Engineer: Which surface of the target does this binder cover?

Analyst: It lies across a loop rich in aspartate and histidine, and reaches a neighbouring helix and the C-terminal tail. The target is a bacterial DUF2171 domain-containing protein, and the binder is an antibody Fv. All the structures and binding effects here are computed predictions, not measurements.

Engineer: The target sequence is: MPDTSQIKEHMDVISSDKKTVGKVDHLEGADKIKLTKQSSPDGDHHHFIPVAWIDHVDQHVHLTKSGADITAHWEHEGRK

The starting design is: VH: EVQLVQSGAEVKKPGASVKVSCKASGYTSKTYTDYWVRQAPGQGLEWIGEIYTILDVANFNEKFKSRATLTVDTSTSTAYLELSSLRSEDTAVYYCARRHRDYYWGQGTLVTVSS VL: DIQMTQSPSSLSASVGDRVTITCKASQNISSPLAWFQQKPGKAPKGLIRSATKLQSGVPSRFSGSGSGTDFTLTISSLQPEDFATYYCQQYYSGIGTFGQGTKVEIK

Modelled complex:
């Protein structure tokens, strides 16, 4: 079970294929990580990823999903 | 300021392939999207596909998915579109563009496909 | 797939006129919408990003509004250099779609 208490603002988020997905903005509620808009594809919008995708946390947040899977399924801030 | 410079015009026969390059200067961040658009004579803009460079993830218009390849060489800041199995209706100006907040466009590359 | 419908397809206007151009998305895209200007024989030029945000170096007579499905580009006082074709593009979720364009001509 990933320990989200170690997750801090500006930590890199790393895909299972070892690519930088983005940077943590903050934890959103109990179940999501909000990524910074500066680290998003358009530079203007936040994306959210479930904490369920976390594999482990060290200096970075490591995910169980590939970069392709992440961008295909992550939540765009405009969905709300 | 970001500038995108594309390779020169190409004349191709049906069935051939073309590879258009797009070299960027003035910005080196890896958090951008390069995308490709074409415009046939007298027609509107048609999106071909895009590549989000930091993840090396490409998405395509279904029309082009089987014939198009998008790549980026980050060491030279150059994006490439390769389009195979060319037909006369592929005659168009091909544009590269970069999106990260603001939009920057290349000058276009005319590809003419004729027998 | 998200379809973008621009209207009108063309219009005639005089210098000084207020011009409005609309785009309608086939589904809710929130705000990832851009507007571009293109003159004959030239590459497109970015005007508006994220539905409402003016790109650097673009005159303030250009403005964008809307969210969700209905978007508008407004030119508050048309200038001679503004006679061109205008396109919207949605870029929601990694697939781009252009509207068919709106040609703005001298009356």
């Amino acid at each position: 079970m990933p320990d989200t208490s170690q997750i801090k603002e500006h930590m890199d988020v790393i895909s299972s294929d070892k690519k930088t997905v983005g940077k943590v903005d903050h934890l959103e509620g109990a179940d999501k990580i909000k990524l910074t808009k500066q680290s998003s594809p358009d530079g203007d919008h936040h994306h959210f990823i479930p904490v369920a995708w976390i594999d482990h946390v060290d200096q970075h947040v490591h995910l169980t999903k590939s970069g392709a899977d992440i961008t295909a399924h992550w939540e765009h801030e405009g969905r709300k | 300021e970001v500038q995108l410079v594309q390779s020169g015009a190409e004349v191709k026969k049906p069935g051939a392939s073309v590879k258009v390059s797009c070299k960027a200067s003035g910005y080196t961040s890896k958090t951008y999207t390069d995308y490709w658009v074409r415009q046939a004579p007298g027609q509107g803009l048609e999106w071909i596909g895009e590549i989000y460079t930091i993840l090396d993830v490409a998405n395509f218009n279904e029309k082009f998915k089987s014939r198009a390849t998008l790549t980026v060489d980050t060491s030279t800041s150059t994006a490439y579109l390769e389009l195979s199995s060319l037909r006369s209706e592929d005659t168009a100006v091909y544009y590269c563009a970069r999106r990260h907040r603001d939009y920057y466009w290349g000058q276009g590359t005319l590809v003419t496909v004729s027998s | 797939d998200i379809q973008m419908t621009q209207s009108p397809s063309s219009l005639s206007a005089s210098v000084g006129d207020r011009v409005t151009i609309t785009c309608k998305a086939s589904q809710n895209i929130s705000s990832p919408l851009a507007w571009f200007q293109q003159k004959p024989g030239k590459a497109p030029k970015g005007l508006i990003r994220s539905a409402t945000k003016l790109q650097s170096g673009v005159p303030s007579r250009f403005s964008g509004s809307g969210s969700g499905t209905d978007f508008t580009l407004t030119i508050s006082s048309l200038q001679p250099e503004d006679f061109a074709t205008y396109y919207c593009q949605q870029y929601y979720s990694g697939i781009g779609t252009f509207g068919q364009g709106t040609k703005v001509e001298i009356k």

How do we name the residues?

Analyst: H: and L: mark the binder's heavy and light chains, and target residues have no prefix. Numbering runs sequentially along each chain, without an antibody scheme. Each variant is compared with the working design, the best so far.

Engineer: Should I prioritize H:Val57 to Gln when choosing which binders to make?

Analyst: No, predicted binding falls. This CDR-H2 valine rests against Ala68 on the target helix. The glutamine variant has no reliable pose, so contacts cannot explain the loss.

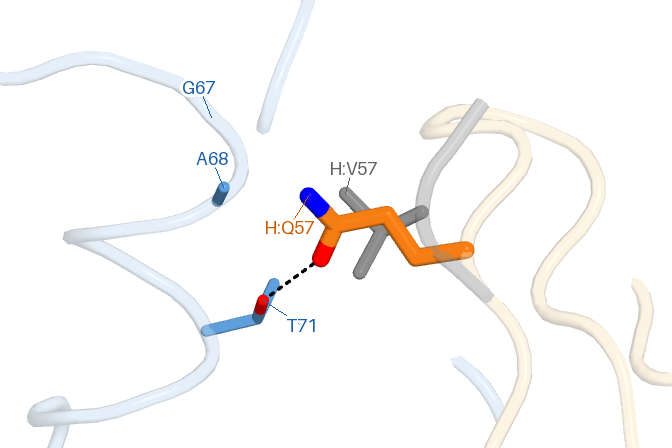
H:Val57 to Gln beside Gly67, Ala68 and Thr71, with the old side chain gray, the new one orange and target residues blue. The close-ups each come from a single predicted structure, whose polar contacts are dashed; the description keeps to bonds found in a majority of the models.

Engineer: Would you expect H:Tyr103 to His to help the binder engage?

Analyst: Yes, it should help, and it joins the working design. Neither side chain at this CDR-H3 position keeps steady contact with the target, so the effect is probably indirect. H:Tyr52 gains packing against Ser40 and Thr71, and L:Ser50 switches its hydrogen bond from His45 to Asp44.

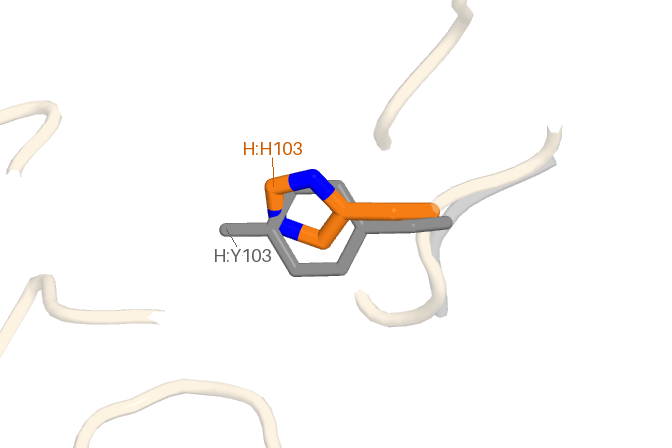
H:Tyr103 to His, with no target residue near enough to draw.

Engineer: Could you say whether L:Ser30 to Thr is favourable?

Analyst: It is predicted to be neutral, so serine stays. In CDR-L1, serine touches Gly78 on the target's tail. Threonine also reaches Arg79, without evident benefit.

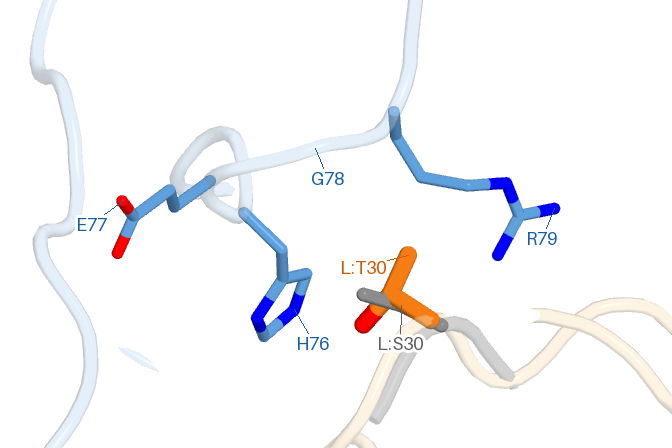
L:Ser30 to Thr beside His76, Glu77, Gly78 and Arg79.

Engineer: Should I prioritize H:Leu55 to Glu?

Analyst: No, modelled binding falls. This CDR-H2 leucine sits against Val21 and Gly67, and its backbone hydrogen-bonds to Lys19. With glutamate the pose shifts: it packs against and hydrogen-bonds to Trp74, and forms a salt bridge with Arg79. Meanwhile H:Thr33 and H:Tyr52 lose their hydrogen bonds to the backbone of Pro41 and Ser39. A charge seems ill suited to leucine's nonpolar patch.

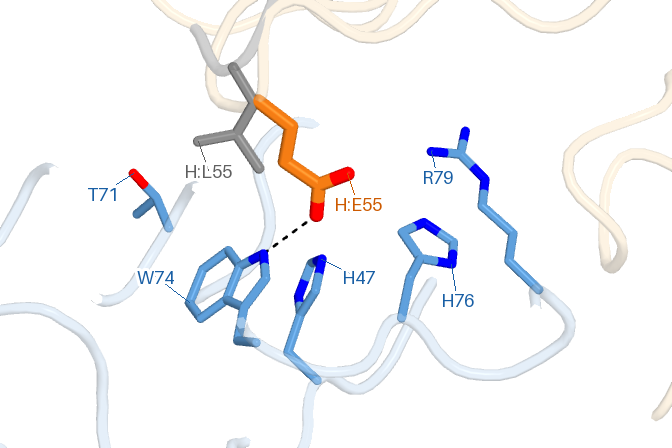
H:Leu55 to Glu near Trp74, His76 and Arg79, with the old binder laid onto the new pose.

Engineer: Would you expect H:Arg101 to Gly to help?

Analyst: No, it should hinder engagement. The backbone hydrogen bond between this CDR-H3 position and Asp42 survives, but the packing on Gly43 and the hydrogen bond to its backbone disappear. Glycine may also loosen the binder's loop.

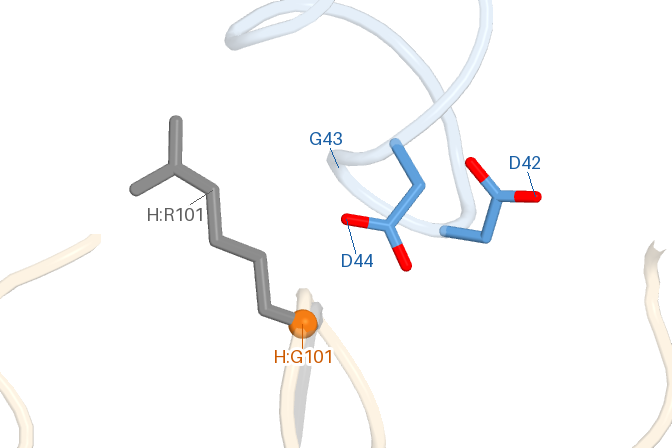
H:Arg101 to Gly beside Asp42, Gly43 and Asp44.

Engineer: Is H:Val57 to Tyr a favourable replacement?

Analyst: No, it is predicted to be strongly unfavourable. Tyrosine touches Ala68 just as valine does, while the framework residue L:Arg49 loses its packing against Asp44. The bulky ring may disturb how the binder sits, though the contacts hardly explain so large a drop.

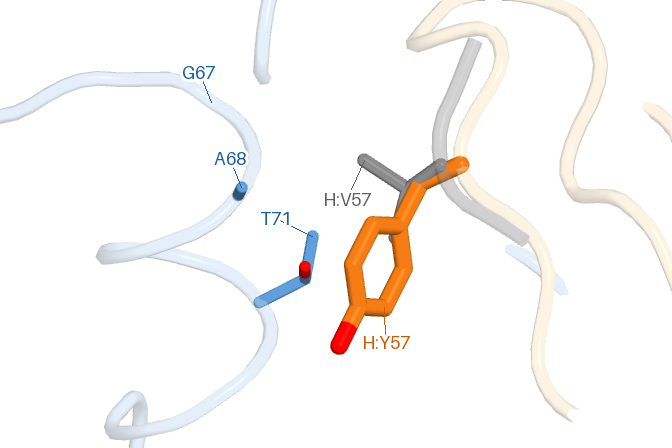
H:Val57 to Tyr beside Gly67, Ala68 and Thr71.

Engineer: Does L:Ser30 to Tyr deserve priority?

Analyst: Not particularly; computed binding is about the same. Like threonine, tyrosine keeps the Gly78 contact and adds Arg79, which suggests that touching more of the tail is not enough.

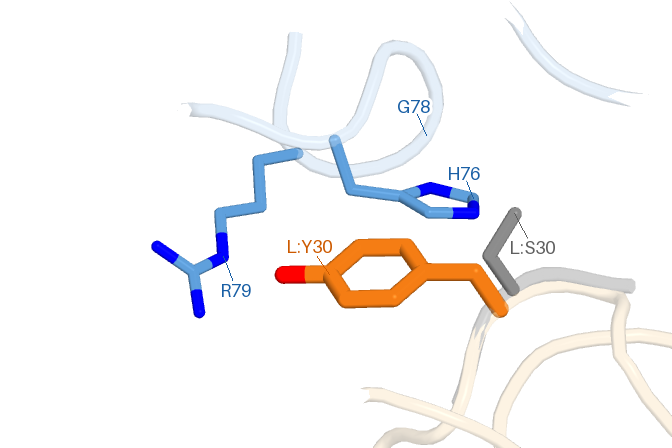
L:Ser30 to Tyr beside His76, Gly78 and Arg79.

Engineer: Would L:Ser50 to Asn help the binder engage?

Analyst: No, it should hinder engagement. This CDR-L2 serine hydrogen-bonds to Asp44. Asparagine merely rests against Asp44 and bonds to His45 instead. A short hydroxyl paired with the carboxylate appears to fit better.

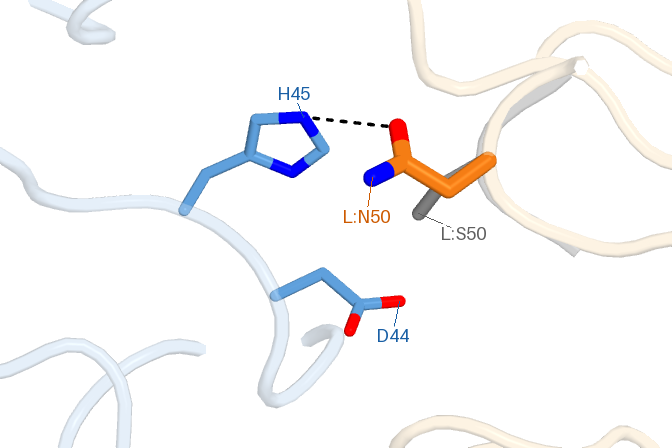
L:Ser50 to Asn beside Asp44 and His45.

Engineer: Could you say whether H:Thr31 to Arg is favourable?

Analyst: It is neutral in the predictions and is not kept. The CDR-H1 threonine only grazes Gln38, whereas arginine hydrogen-bonds to the backbone of Thr20 and Val21 and lies against Ser39. However, H:Tyr52 loses Ser40 and H:Leu55 loses its bond to Lys19, so gains and losses may cancel.

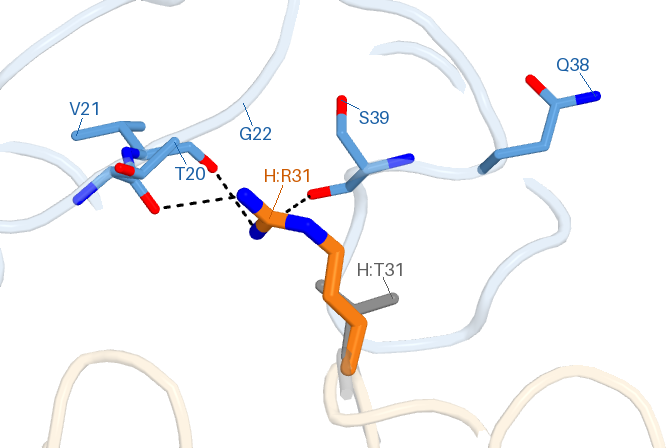
H:Thr31 to Arg near Thr20, Val21, Gln38 and Ser39.

Engineer: Should I prioritize L:Tyr92 to Ser?

Analyst: No, predicted binding falls. The CDR-L3 ring lies against His76, while serine makes no lasting contact. L:Ser30 gains a hydrogen bond to the Gly78 backbone, but H:Tyr52 loses Thr71. Serine is probably too small to stand in for the aromatic surface.

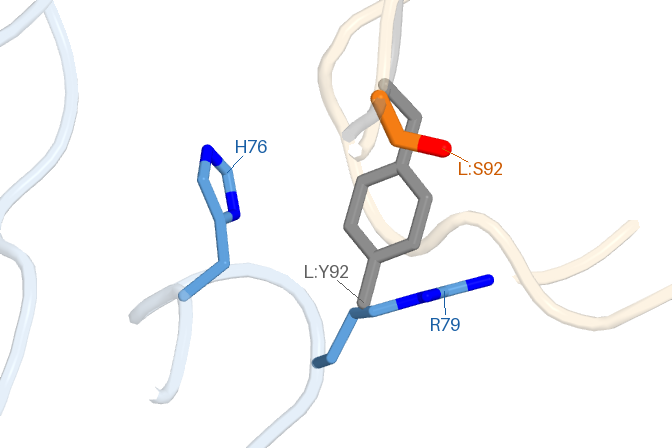
L:Tyr92 to Ser beside His76 and Arg79.

Engineer: Would you expect L:Ser50 to Gln to help?

Analyst: No, it should hinder engagement severely. No dependable pose emerges, so I cannot say what replaces serine's bond to Asp44. Together with the asparagine variant, it suggests that longer amides fit poorly here.

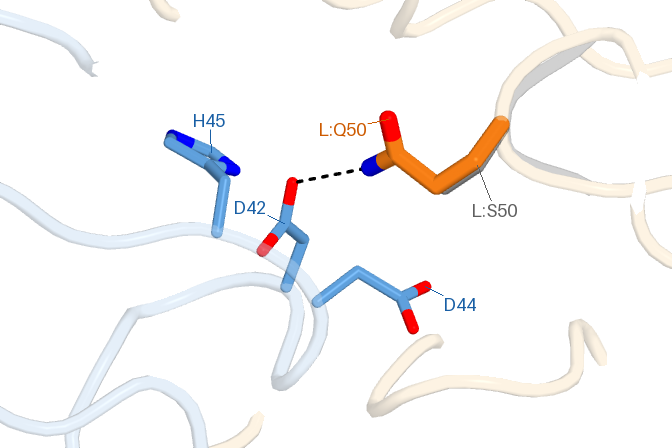
L:Ser50 to Gln beside Asp42, Asp44 and His45.

Engineer: Is H:Val57 to Ile favourable for binding?

Analyst: No, the prediction is unfavourable. Isoleucine keeps Ala68 and reaches Thr71, but H:Tyr52 loses its contacts with Thr71 and Ser40. Glutamine, tyrosine and isoleucine are all larger than valine, so space may be limiting.

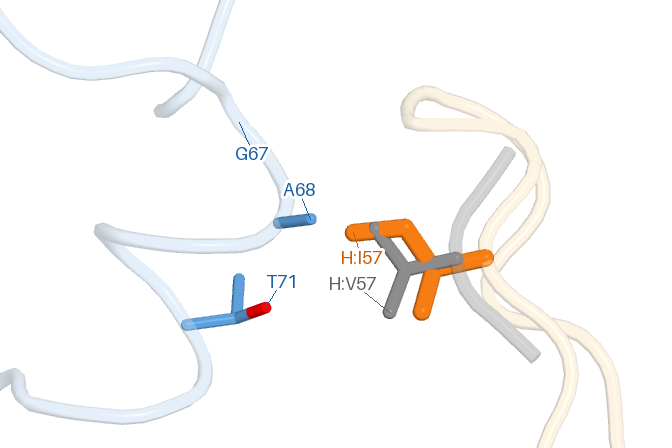
H:Val57 to Ile beside Gly67, Ala68 and Thr71.

Engineer: Should I prioritize L:Ser30 to Ala?

Analyst: There is no particular reason to; expected binding is essentially unchanged. Alanine touches Gly78 as serine does, so the hydroxyl seems dispensable in this working design. Serine stays.

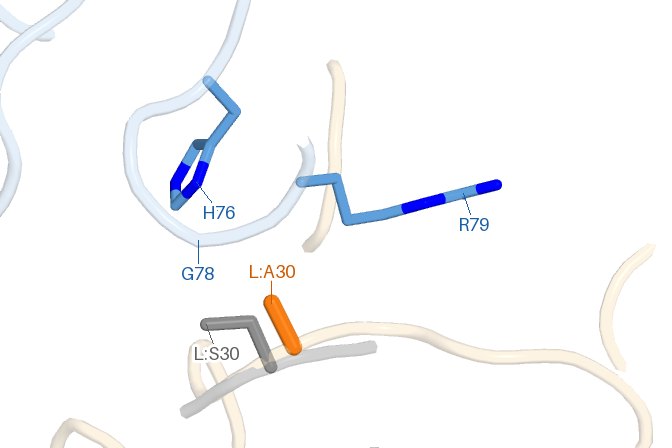
L:Ser30 to Ala beside His76, Gly78 and Arg79.

Engineer: Would you expect L:Pro32 to Tyr to help?

Analyst: Yes, it should help greatly, and it enters the working design. In CDR-L1, tyrosine retains proline's packing against His45 and His76 and adds a hydrogen bond to His47. L:Ser30 also gains a bond to the Glu77 backbone. A ring tipped with a hydroxyl plausibly suits these histidines, which offer both flat faces and polar nitrogens. Removing proline may also let the loop adjust.

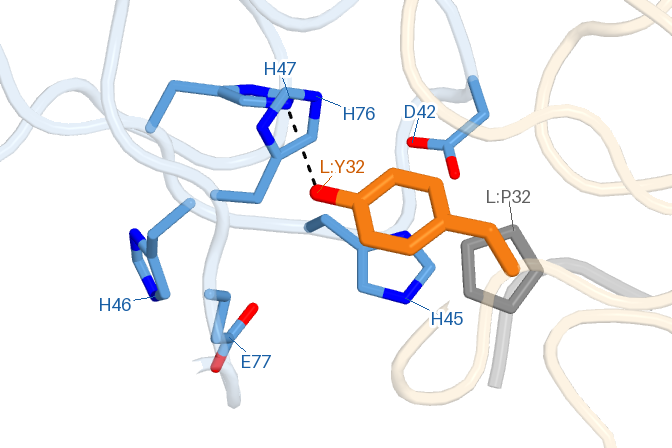
L:Pro32 to Tyr near His45, His47, His76 and Glu77.

Engineer: With L:Tyr32 in place, is L:Ser30 to Tyr favourable?

Analyst: No, it is now predicted to be unfavourable. Tyrosine again touches Gly78 and Arg79, but gives up serine's new bond to Glu77. Although H:His100 gains contact with Gly43, H:Arg99 loses Asp42 and H:Arg101 loses a salt bridge with Asp44. The once neutral replacement may be costly because serine now has a job to do.

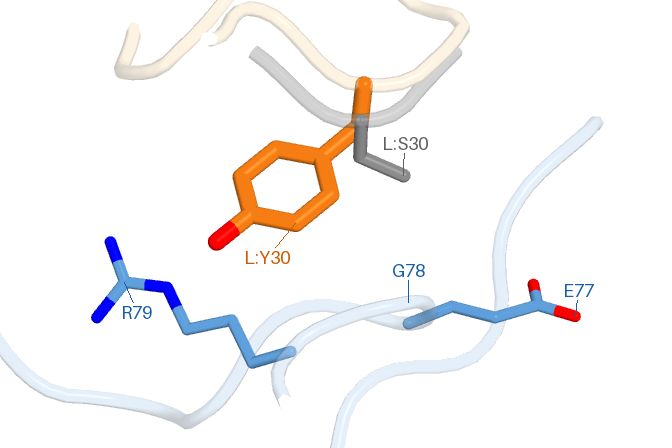
L:Ser30 to Tyr beside Glu77, Gly78 and Arg79.

Engineer: Should I prioritize H:Tyr52 to Phe?

Analyst: Not especially; modelled binding is about the same, so tyrosine stays. In CDR-H2, phenylalanine still packs against Ser40 and Pro41 but loses Thr71 and the hydrogen bond to the Ser39 backbone, while H:Thr31 gains contact with Ser39. The ring seems to matter more than its hydroxyl.

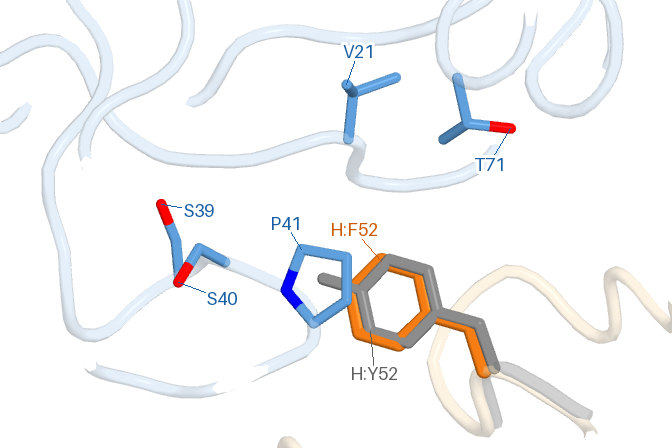
H:Tyr52 to Phe near Ser39, Ser40, Pro41 and Thr71.

Engineer: Which design comes out best overall?

Analyst: The one carrying H:Tyr103 to His and L:Pro32 to Tyr. Its predicted binding is far better than the starting design's, with moderate confidence in the modelled interface.

Its sequence is: VH: EVQLVQSGAEVKKPGASVKVSCKASGYTSKTYTDYWVRQAPGQGLEWIGEIYTILDVANFNEKFKSRATLTVDTSTSTAYLELSSLRSEDTAVYYCARRHRDHYWGQGTLVTVSS VL: DIQMTQSPSSLSASVGDRVTITCKASQNISSYLAWFQQKPGKAPKGLIRSATKLQSGVPSRFSGSGSGTDFTLTISSLQPEDFATYYCQQYYSGIGTFGQGTKVEIK

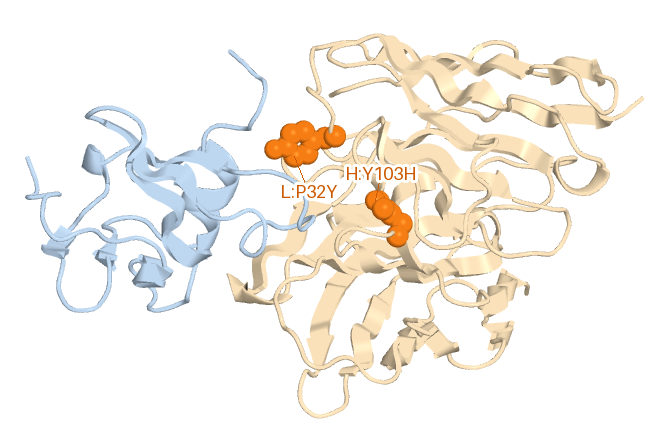
The whole final complex, with the target pale blue, the binder pale orange and the replaced side chains H:His103 and L:Tyr32 as orange spheres.

Engineer: What does this target want from a binder?

Analyst: The predictions favour aromatic side chains against its histidines: L:Tyr32 at His45, His47 and His76, and L:Tyr92 at His76 and Arg79. Along the acidic stretch from Asp42 to Asp44, they favour H:Arg101 and the small hydroxyl of L:Ser50. In the final model, L:Arg49 and L:Lys53 also pair with Asp44.

Elsewhere they favour nonpolar H:Leu55 against Val21 and Gly67, and compact H:Val57 against Ala68. Either tyrosine or phenylalanine serves at H:52, over Ser40 and Pro41, and H:His103 appears to help indirectly.

They argue against enlarging H:Val57 or L:Ser50, putting an acid at H:Leu55, or stripping down H:Arg101 or L:Tyr92. L:Ser30 tolerates several replacements beside L:Pro32, but tyrosine there is disfavoured beside L:Tyr32. An added contact should therefore be weighed against whatever it displaces in the working design.